The target was a HEPN domain-containing protein from Coriobacteriia.

Target sequence: MAKEYRGLLYAASVDVDTIDALASLGIAKYAESIGYHAQQAAEKLVKAVFEENGEAFPFTHNIASLLNRAQELNLLDFSEECLEQAAYLSSLISLTRYADAPDFQEGEALDAIRAFAVIARMVDANGYESILPTWVEHESYNLG

Starting nanobody, numbered sequentially along the chain: EVQLVESGGGLVQAGGSLRLSCVASGITISGNILAWYRQPPGNERDWVATIVLKVTRYADSVKGRFTVSRDNAKNTLYLQMNSLEPEDTATYYCWDYDSGIWGQGTLVTVSS

Every structure and binding outcome here was computed, and none was measured.

The first candidate combined p.Asn32Asp in the binder's CDR1 loop with p.Asp98Ser in CDR3, and was predicted to bind better than the starting design. Position 32 only grazed target Asn62, before and after. Ser98 gave up the aspartate's hydrogen bond to target Thr60, while neighbouring binder Tyr97 gained one to the backbone of target His61. That trade may have helped, though neither swap could be credited alone. Both were kept, making this candidate the incumbent.

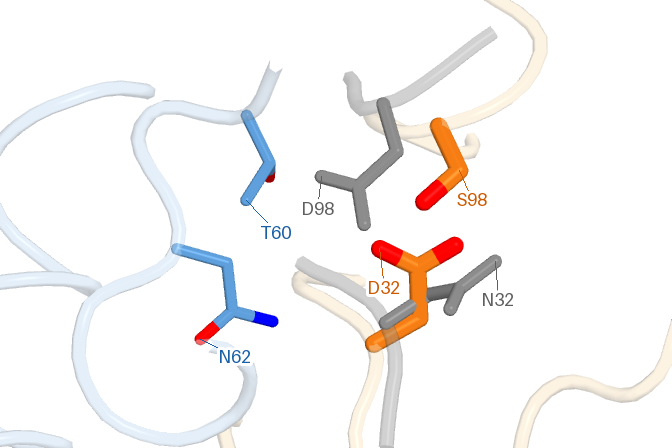
The swaps p.Asp98Ser and p.Asn32Asp, with old side chains in gray, new ones in orange, and target Thr60 and Asn62 in blue. Only one of the repeated predictions is pictured each time, with dashes for its possible hydrogen bonds; the text goes by what most predictions agree on, which may be fewer bonds.

With p.Val55Leu in CDR2 and p.Tyr97Arg in CDR3, predicted binding deteriorated sharply against the incumbent. Binder Val55 had rested on target Ala87 and Tyr88, and Tyr97 had lain against target His61 and Ile93. The candidate had no reliable binding pose, so its contacts could not be read. Crowding by the longer leucine and the exchange of a ring for a positive charge were both plausible causes.

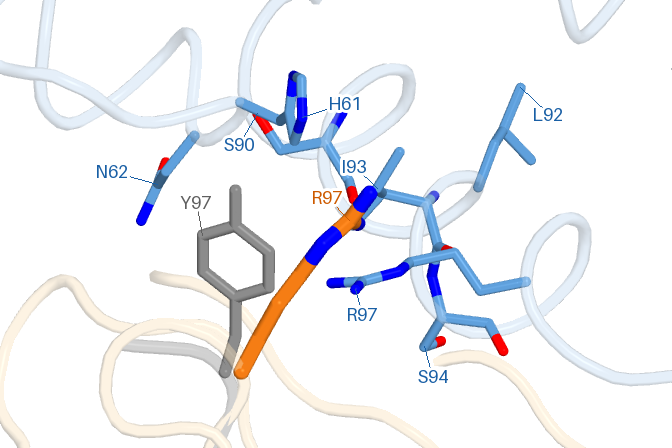
The swap p.Tyr97Arg, overlaid on the incumbent's pose near target His61, Ile93 and Arg97.

Introducing p.Thr50Arg and p.Leu53Tyr into CDR2 lowered the modelled affinity. Binder Thr50 had touched target Ser91 and hydrogen-bonded to Ser94, while Leu53 had nestled among target Ala64, Leu83 and Ala87. The nanobody now sat differently, with Arg50 forming salt bridges to target Glu108 and Asp111, and Tyr53 meeting target Glu84 and Ala87. The new charge pairs apparently did not make up for the original fit, and the incumbent stayed.

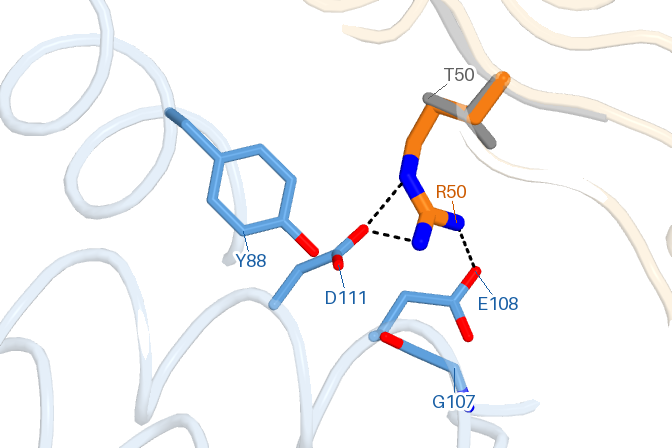
The swap p.Thr50Arg with target Tyr88, Gly107, Glu108 and Asp111, the earlier binder overlaid on the candidate's pose.

Relative to the incumbent, a candidate carrying p.Gly31Asn and p.Asp32Glu in CDR1 was expected to bind worse. Locally, little changed: position 31 kept its backbone hydrogen bond to target Asn62, which position 32 still only brushed. Farther off, binder Tyr37 and Thr50 lost their hydrogen bonds to target Ser94, and binder Trp47 lost touch with target Leu95. Those losses may have outweighed new hydrogen bonds from binder Arg57 and Tyr97 to target Ser91 and His61, respectively.

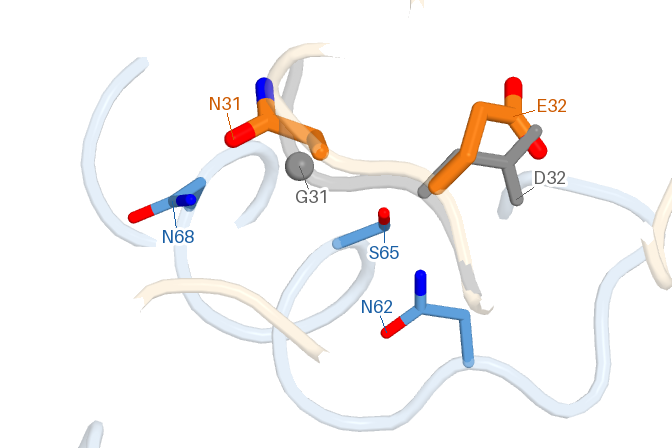
The swaps p.Gly31Asn and p.Asp32Glu beside target Asn62, Ser65 and Asn68.

For p.Gly100Asp in CDR3, computed binding improved over the incumbent. The glycine had made no lasting contact with the target, whereas the aspartate formed a salt bridge with target Arg97. Since this was the only swap, placing a negative charge within reach of that positive side chain was the likely source of the gain. Asp100 was carried forward.

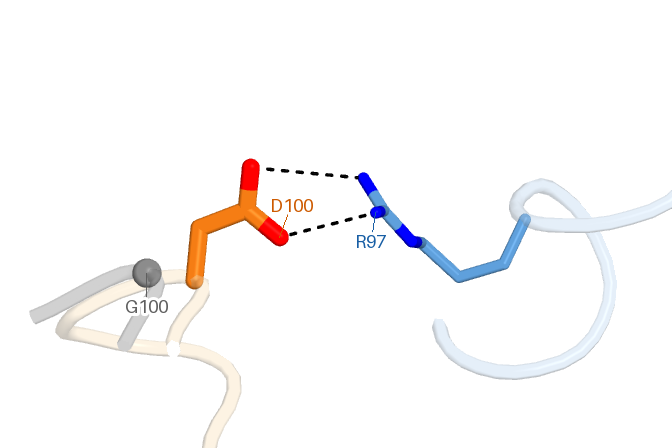
The swap p.Gly100Asp beside target Arg97.

Putting p.Gly31Leu into CDR1 and p.Tyr97Asp into CDR3 greatly lowered the predicted affinity. Leu31 kept the backbone bond to target Asn62 and also reached Asn68. Asp97, however, only skimmed target Thr60, His61 and Ile93, without the tyrosine's packing or hydrogen bond. Binder Val55 and Arg57 also lost contact with target Glu84 and Tyr88, respectively. A charge beside the target's hydrophobic Ile93 may have been costly, but the swaps' effects could not be separated.

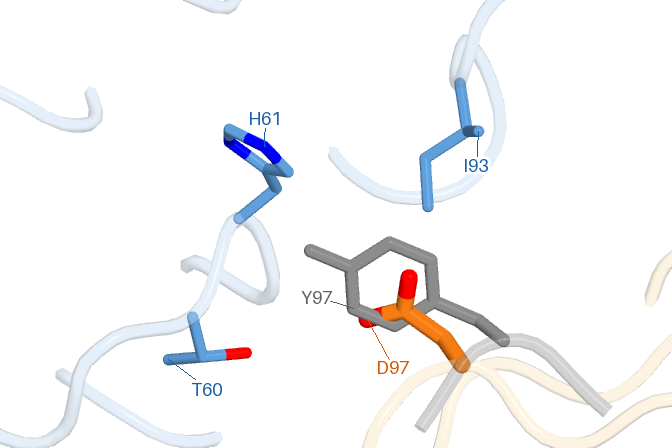
The swap p.Tyr97Asp with target Thr60, His61 and Ile93.

Compared with the incumbent, the pairing of p.Asp32Thr in CDR1 and p.Val55Leu in CDR2 was predicted to bind far worse. Binder Asp32 had hardly met target Asn62, while Val55 had fitted against target Glu84, Ala87 and Tyr88. No dependable pose emerged. Leu55 had now appeared in two steep declines, suggesting that this helical surface suited the more compact valine, although leucine was never tested alone.

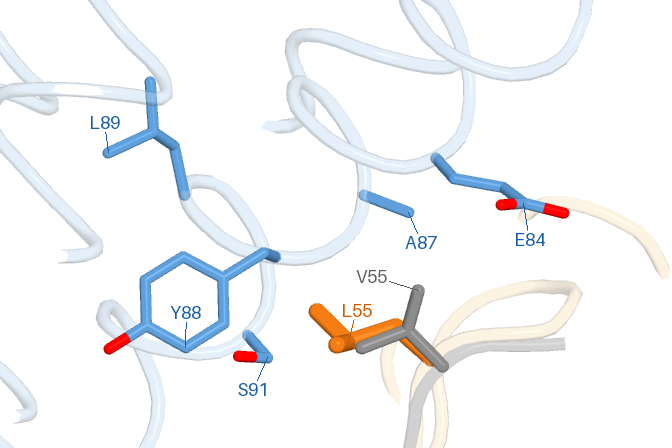
The swap p.Val55Leu, overlaid on the incumbent's pose near target Glu84, Ala87 and Tyr88.

With p.Ile33Thr in CDR1, modelled binding fell far below the incumbent's. The isoleucine had sat against target Asn62, Ser90 and Ile93, spanning a loop and a helix, and the threonine candidate could not be placed with confidence. Threonine branches the same way but is smaller and polar, so this spot probably needed isoleucine's hydrophobic bulk.

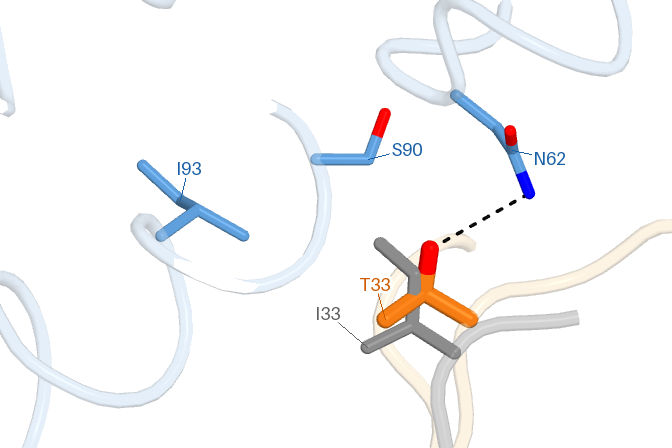
The swap p.Ile33Thr among target Asn62, Ser90 and Ile93.

Introducing p.Gly31Glu into CDR1 left the expected affinity about the same. The backbone hydrogen bond to target Asn62 survived, and the glutamate added a hydrogen bond to target Asn68. Such a bond can merely replace one to water, which might explain the lack of a net gain. The incumbent kept its glycine.

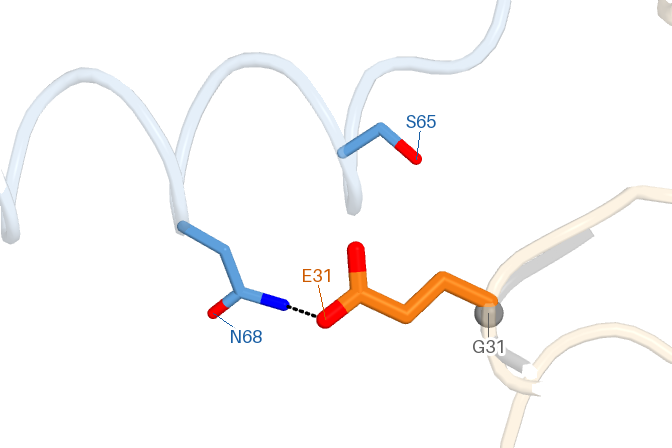
The swap p.Gly31Glu near target Ser65 and Asn68.

Against the incumbent, the CDR2 candidate with p.Val52Ala and p.Leu53Phe was computed to bind far worse. Binder Val52 had covered target Ala87, Ser90 and Ser91, and Leu53 had met the nonpolar patch of target Ala64, Leu83 and Ala87. Shrinking one side chain while enlarging its neighbour could have spoiled a close fit, but there was no trustworthy pose to confirm this.

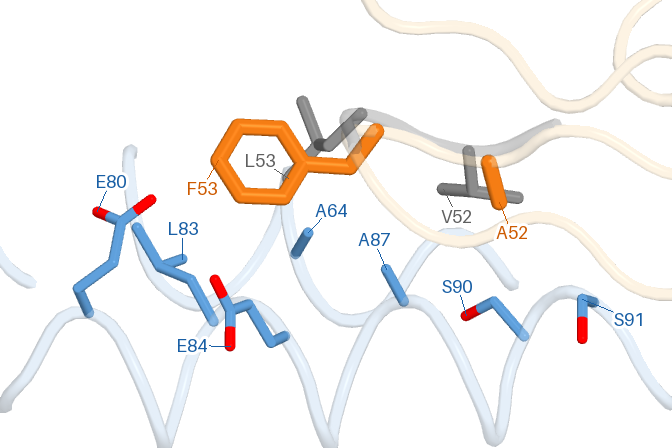
The swaps p.Val52Ala and p.Leu53Phe with target Ala64, Leu83, Ala87, Ser90 and Ser91.

For p.Gly31Asp in CDR1 together with p.Asp100Gly in CDR3, predicted binding deteriorated. Asp31 held the backbone bond to target Asn62, touched Ser65 and hydrogen-bonded to Asn68. Restoring Gly100 removed the salt bridge to target Arg97, and Asp60 in the binder's framework lost a backbone hydrogen bond to target Asp103. Because Asp100 had helped on its own, its removal was the likelier cause, and the incumbent retained it.

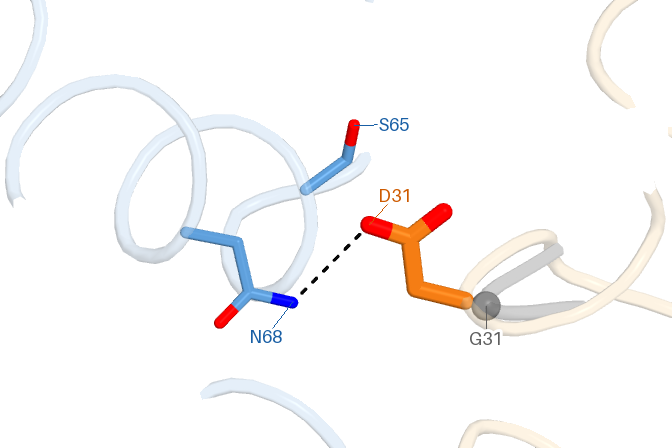
The swap p.Gly31Asp beside target Ser65 and Asn68.

Making the swap p.Tyr97Gly in CDR3 kept the modelled affinity roughly level. Glycine lost the ring's contacts with target His61 and Ile93, along with the hydrogen bond to the His61 backbone. Meanwhile binder Trp95 settled against target Ile93, and binder Thr50 against target Ser94, perhaps in compensation. The tyrosine thus looked dispensable despite its contacts, but without a gain the swap was not adopted.

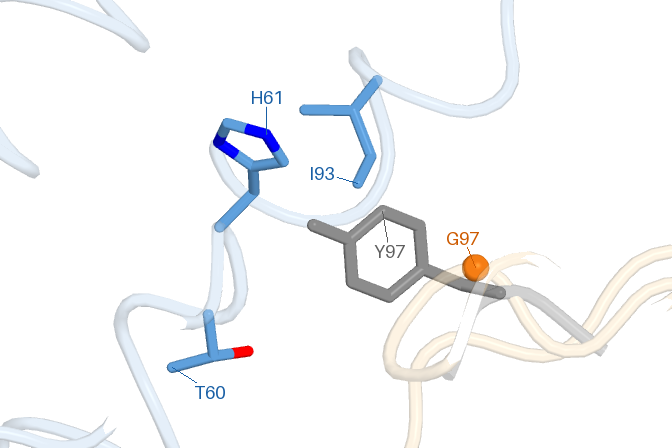
The swap p.Tyr97Gly with target Thr60, His61 and Ile93.

Relative to the incumbent, a candidate with p.Arg57Trp in CDR2 and p.Trp95Gln in CDR3 was expected to bind far worse. Binder Arg57 had stretched along target Tyr88, Ser91 and Leu92, and Trp95 had leaned on target Ser94 and Arg97. The candidate's placement was too uncertain to interpret. A rigid ring may have fitted poorly where flexible arginine had lain, or glutamine may have lacked the broad surface that tryptophan supplied.

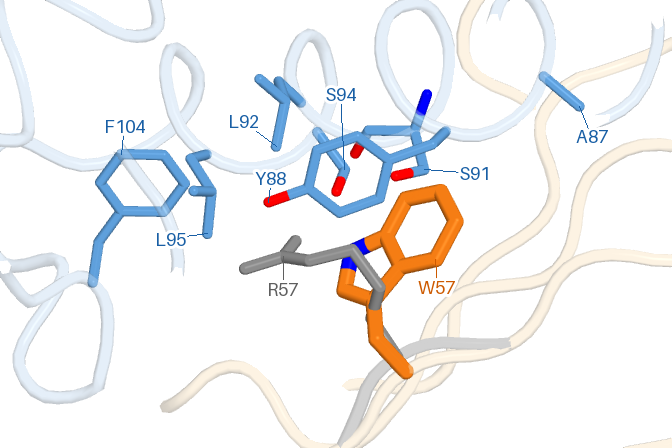
The swap p.Arg57Trp, overlaid on the incumbent's pose near target Tyr88, Ser91 and Leu92.

With p.Leu53Ile in CDR2 and p.Tyr97Trp in CDR3, computed binding dropped steeply from the incumbent's. No convincing pose showed what replaced Leu53's contacts with target Ala64, Leu83 and Ala87, or Tyr97's with target His61 and Ile93. Since glycine had been tolerated at binder position 97, losing tyrosine seemed an insufficient explanation. Tryptophan's bulk or isoleucine's different branching was more plausible.

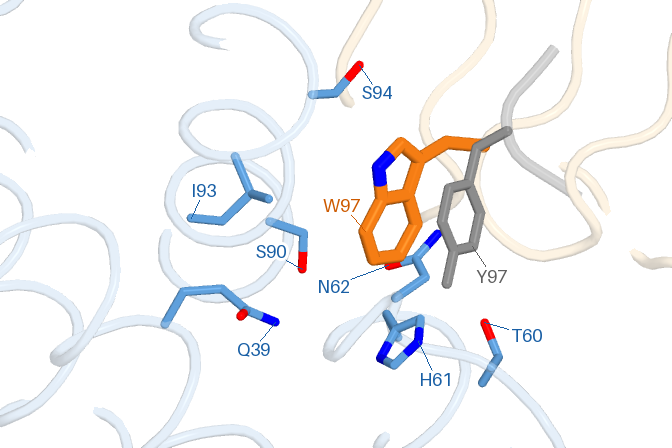
The swap p.Tyr97Trp near target Thr60, His61, Asn62 and Ile93.

Introducing p.Tyr97Gly and p.Ser98Asp into CDR3 raised the predicted affinity. Gly97 again shed the tyrosine's contacts. Where Ser98 had made no stable contact, Asp98 now lay against target Asn62 and hydrogen-bonded to it. As p.Tyr97Gly alone had changed little, the gain pointed to the aspartate in this setting. In the starting design Asp98 had bonded to target Thr60 instead, so a flexible glycine next door may have let it reach a different partner. Both swaps were kept.

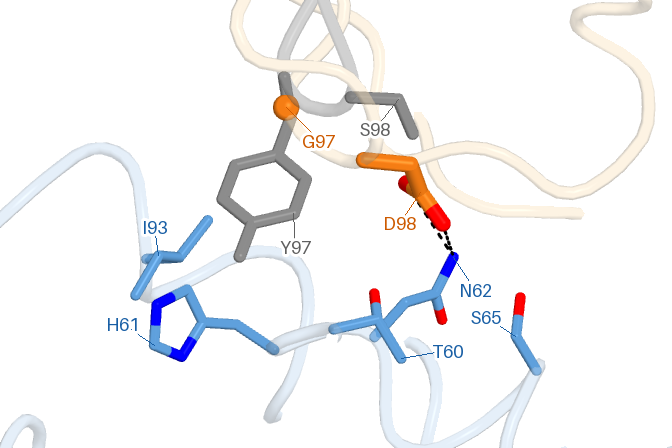
The swaps p.Tyr97Gly and p.Ser98Asp with target Thr60, His61, Asn62, Ser65 and Ile93.

That candidate was the best overall, with a confidently modelled interface and far better predicted binding than the starting nanobody. It carried p.Asn32Asp, p.Tyr97Gly and p.Gly100Asp, position 98 having returned to its original aspartate.

Final sequence: EVQLVESGGGLVQAGGSLRLSCVASGITISGDILAWYRQPPGNERDWVATIVLKVTRYADSVKGRFTVSRDNAKNTLYLQMNSLEPEDTATYYCWDGDSDIWGQGTLVTVSS

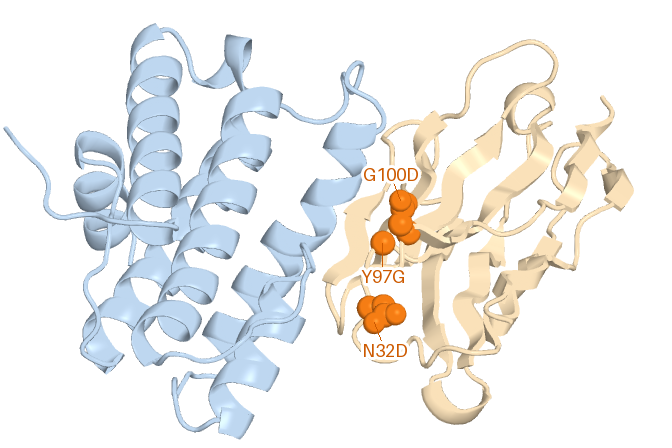
The whole final complex, with the target in pale blue, the binder in pale orange and side chains that differ from the start as orange spheres.

The predictions favored a binder that fitted closely along the target's helical surface from Leu83 to Ser94. That fit came from the binder's aliphatic Ile33, Val52, Leu53 and Val55, supported by the long Arg57 and aromatic Trp95. The hydroxyl-bearing Thr50 and framework Tyr37 supplied hydrogen bonds to target Ser94. Of these binder residues, only Ile33 was tested by a single swap, so the case for the rest came from contacts or paired changes.

Around that core, the predictions favored aspartates in the binder's CDR3. Asp98, beside a small Gly97, engaged target Asn62. Asp100 formed a salt bridge to target Arg97 when introduced, although that pairing was not among the final model's contacts. Binder position 31 bonded to target Asn62 through its backbone, and glycine sufficed there.

The changes to avoid, on these predictions, were a smaller polar residue at binder position 33 and, with less certainty about each individual swap, reshaping the CDR2 contact residues, replacing Trp95, or putting a charged or bulkier side chain at position 97.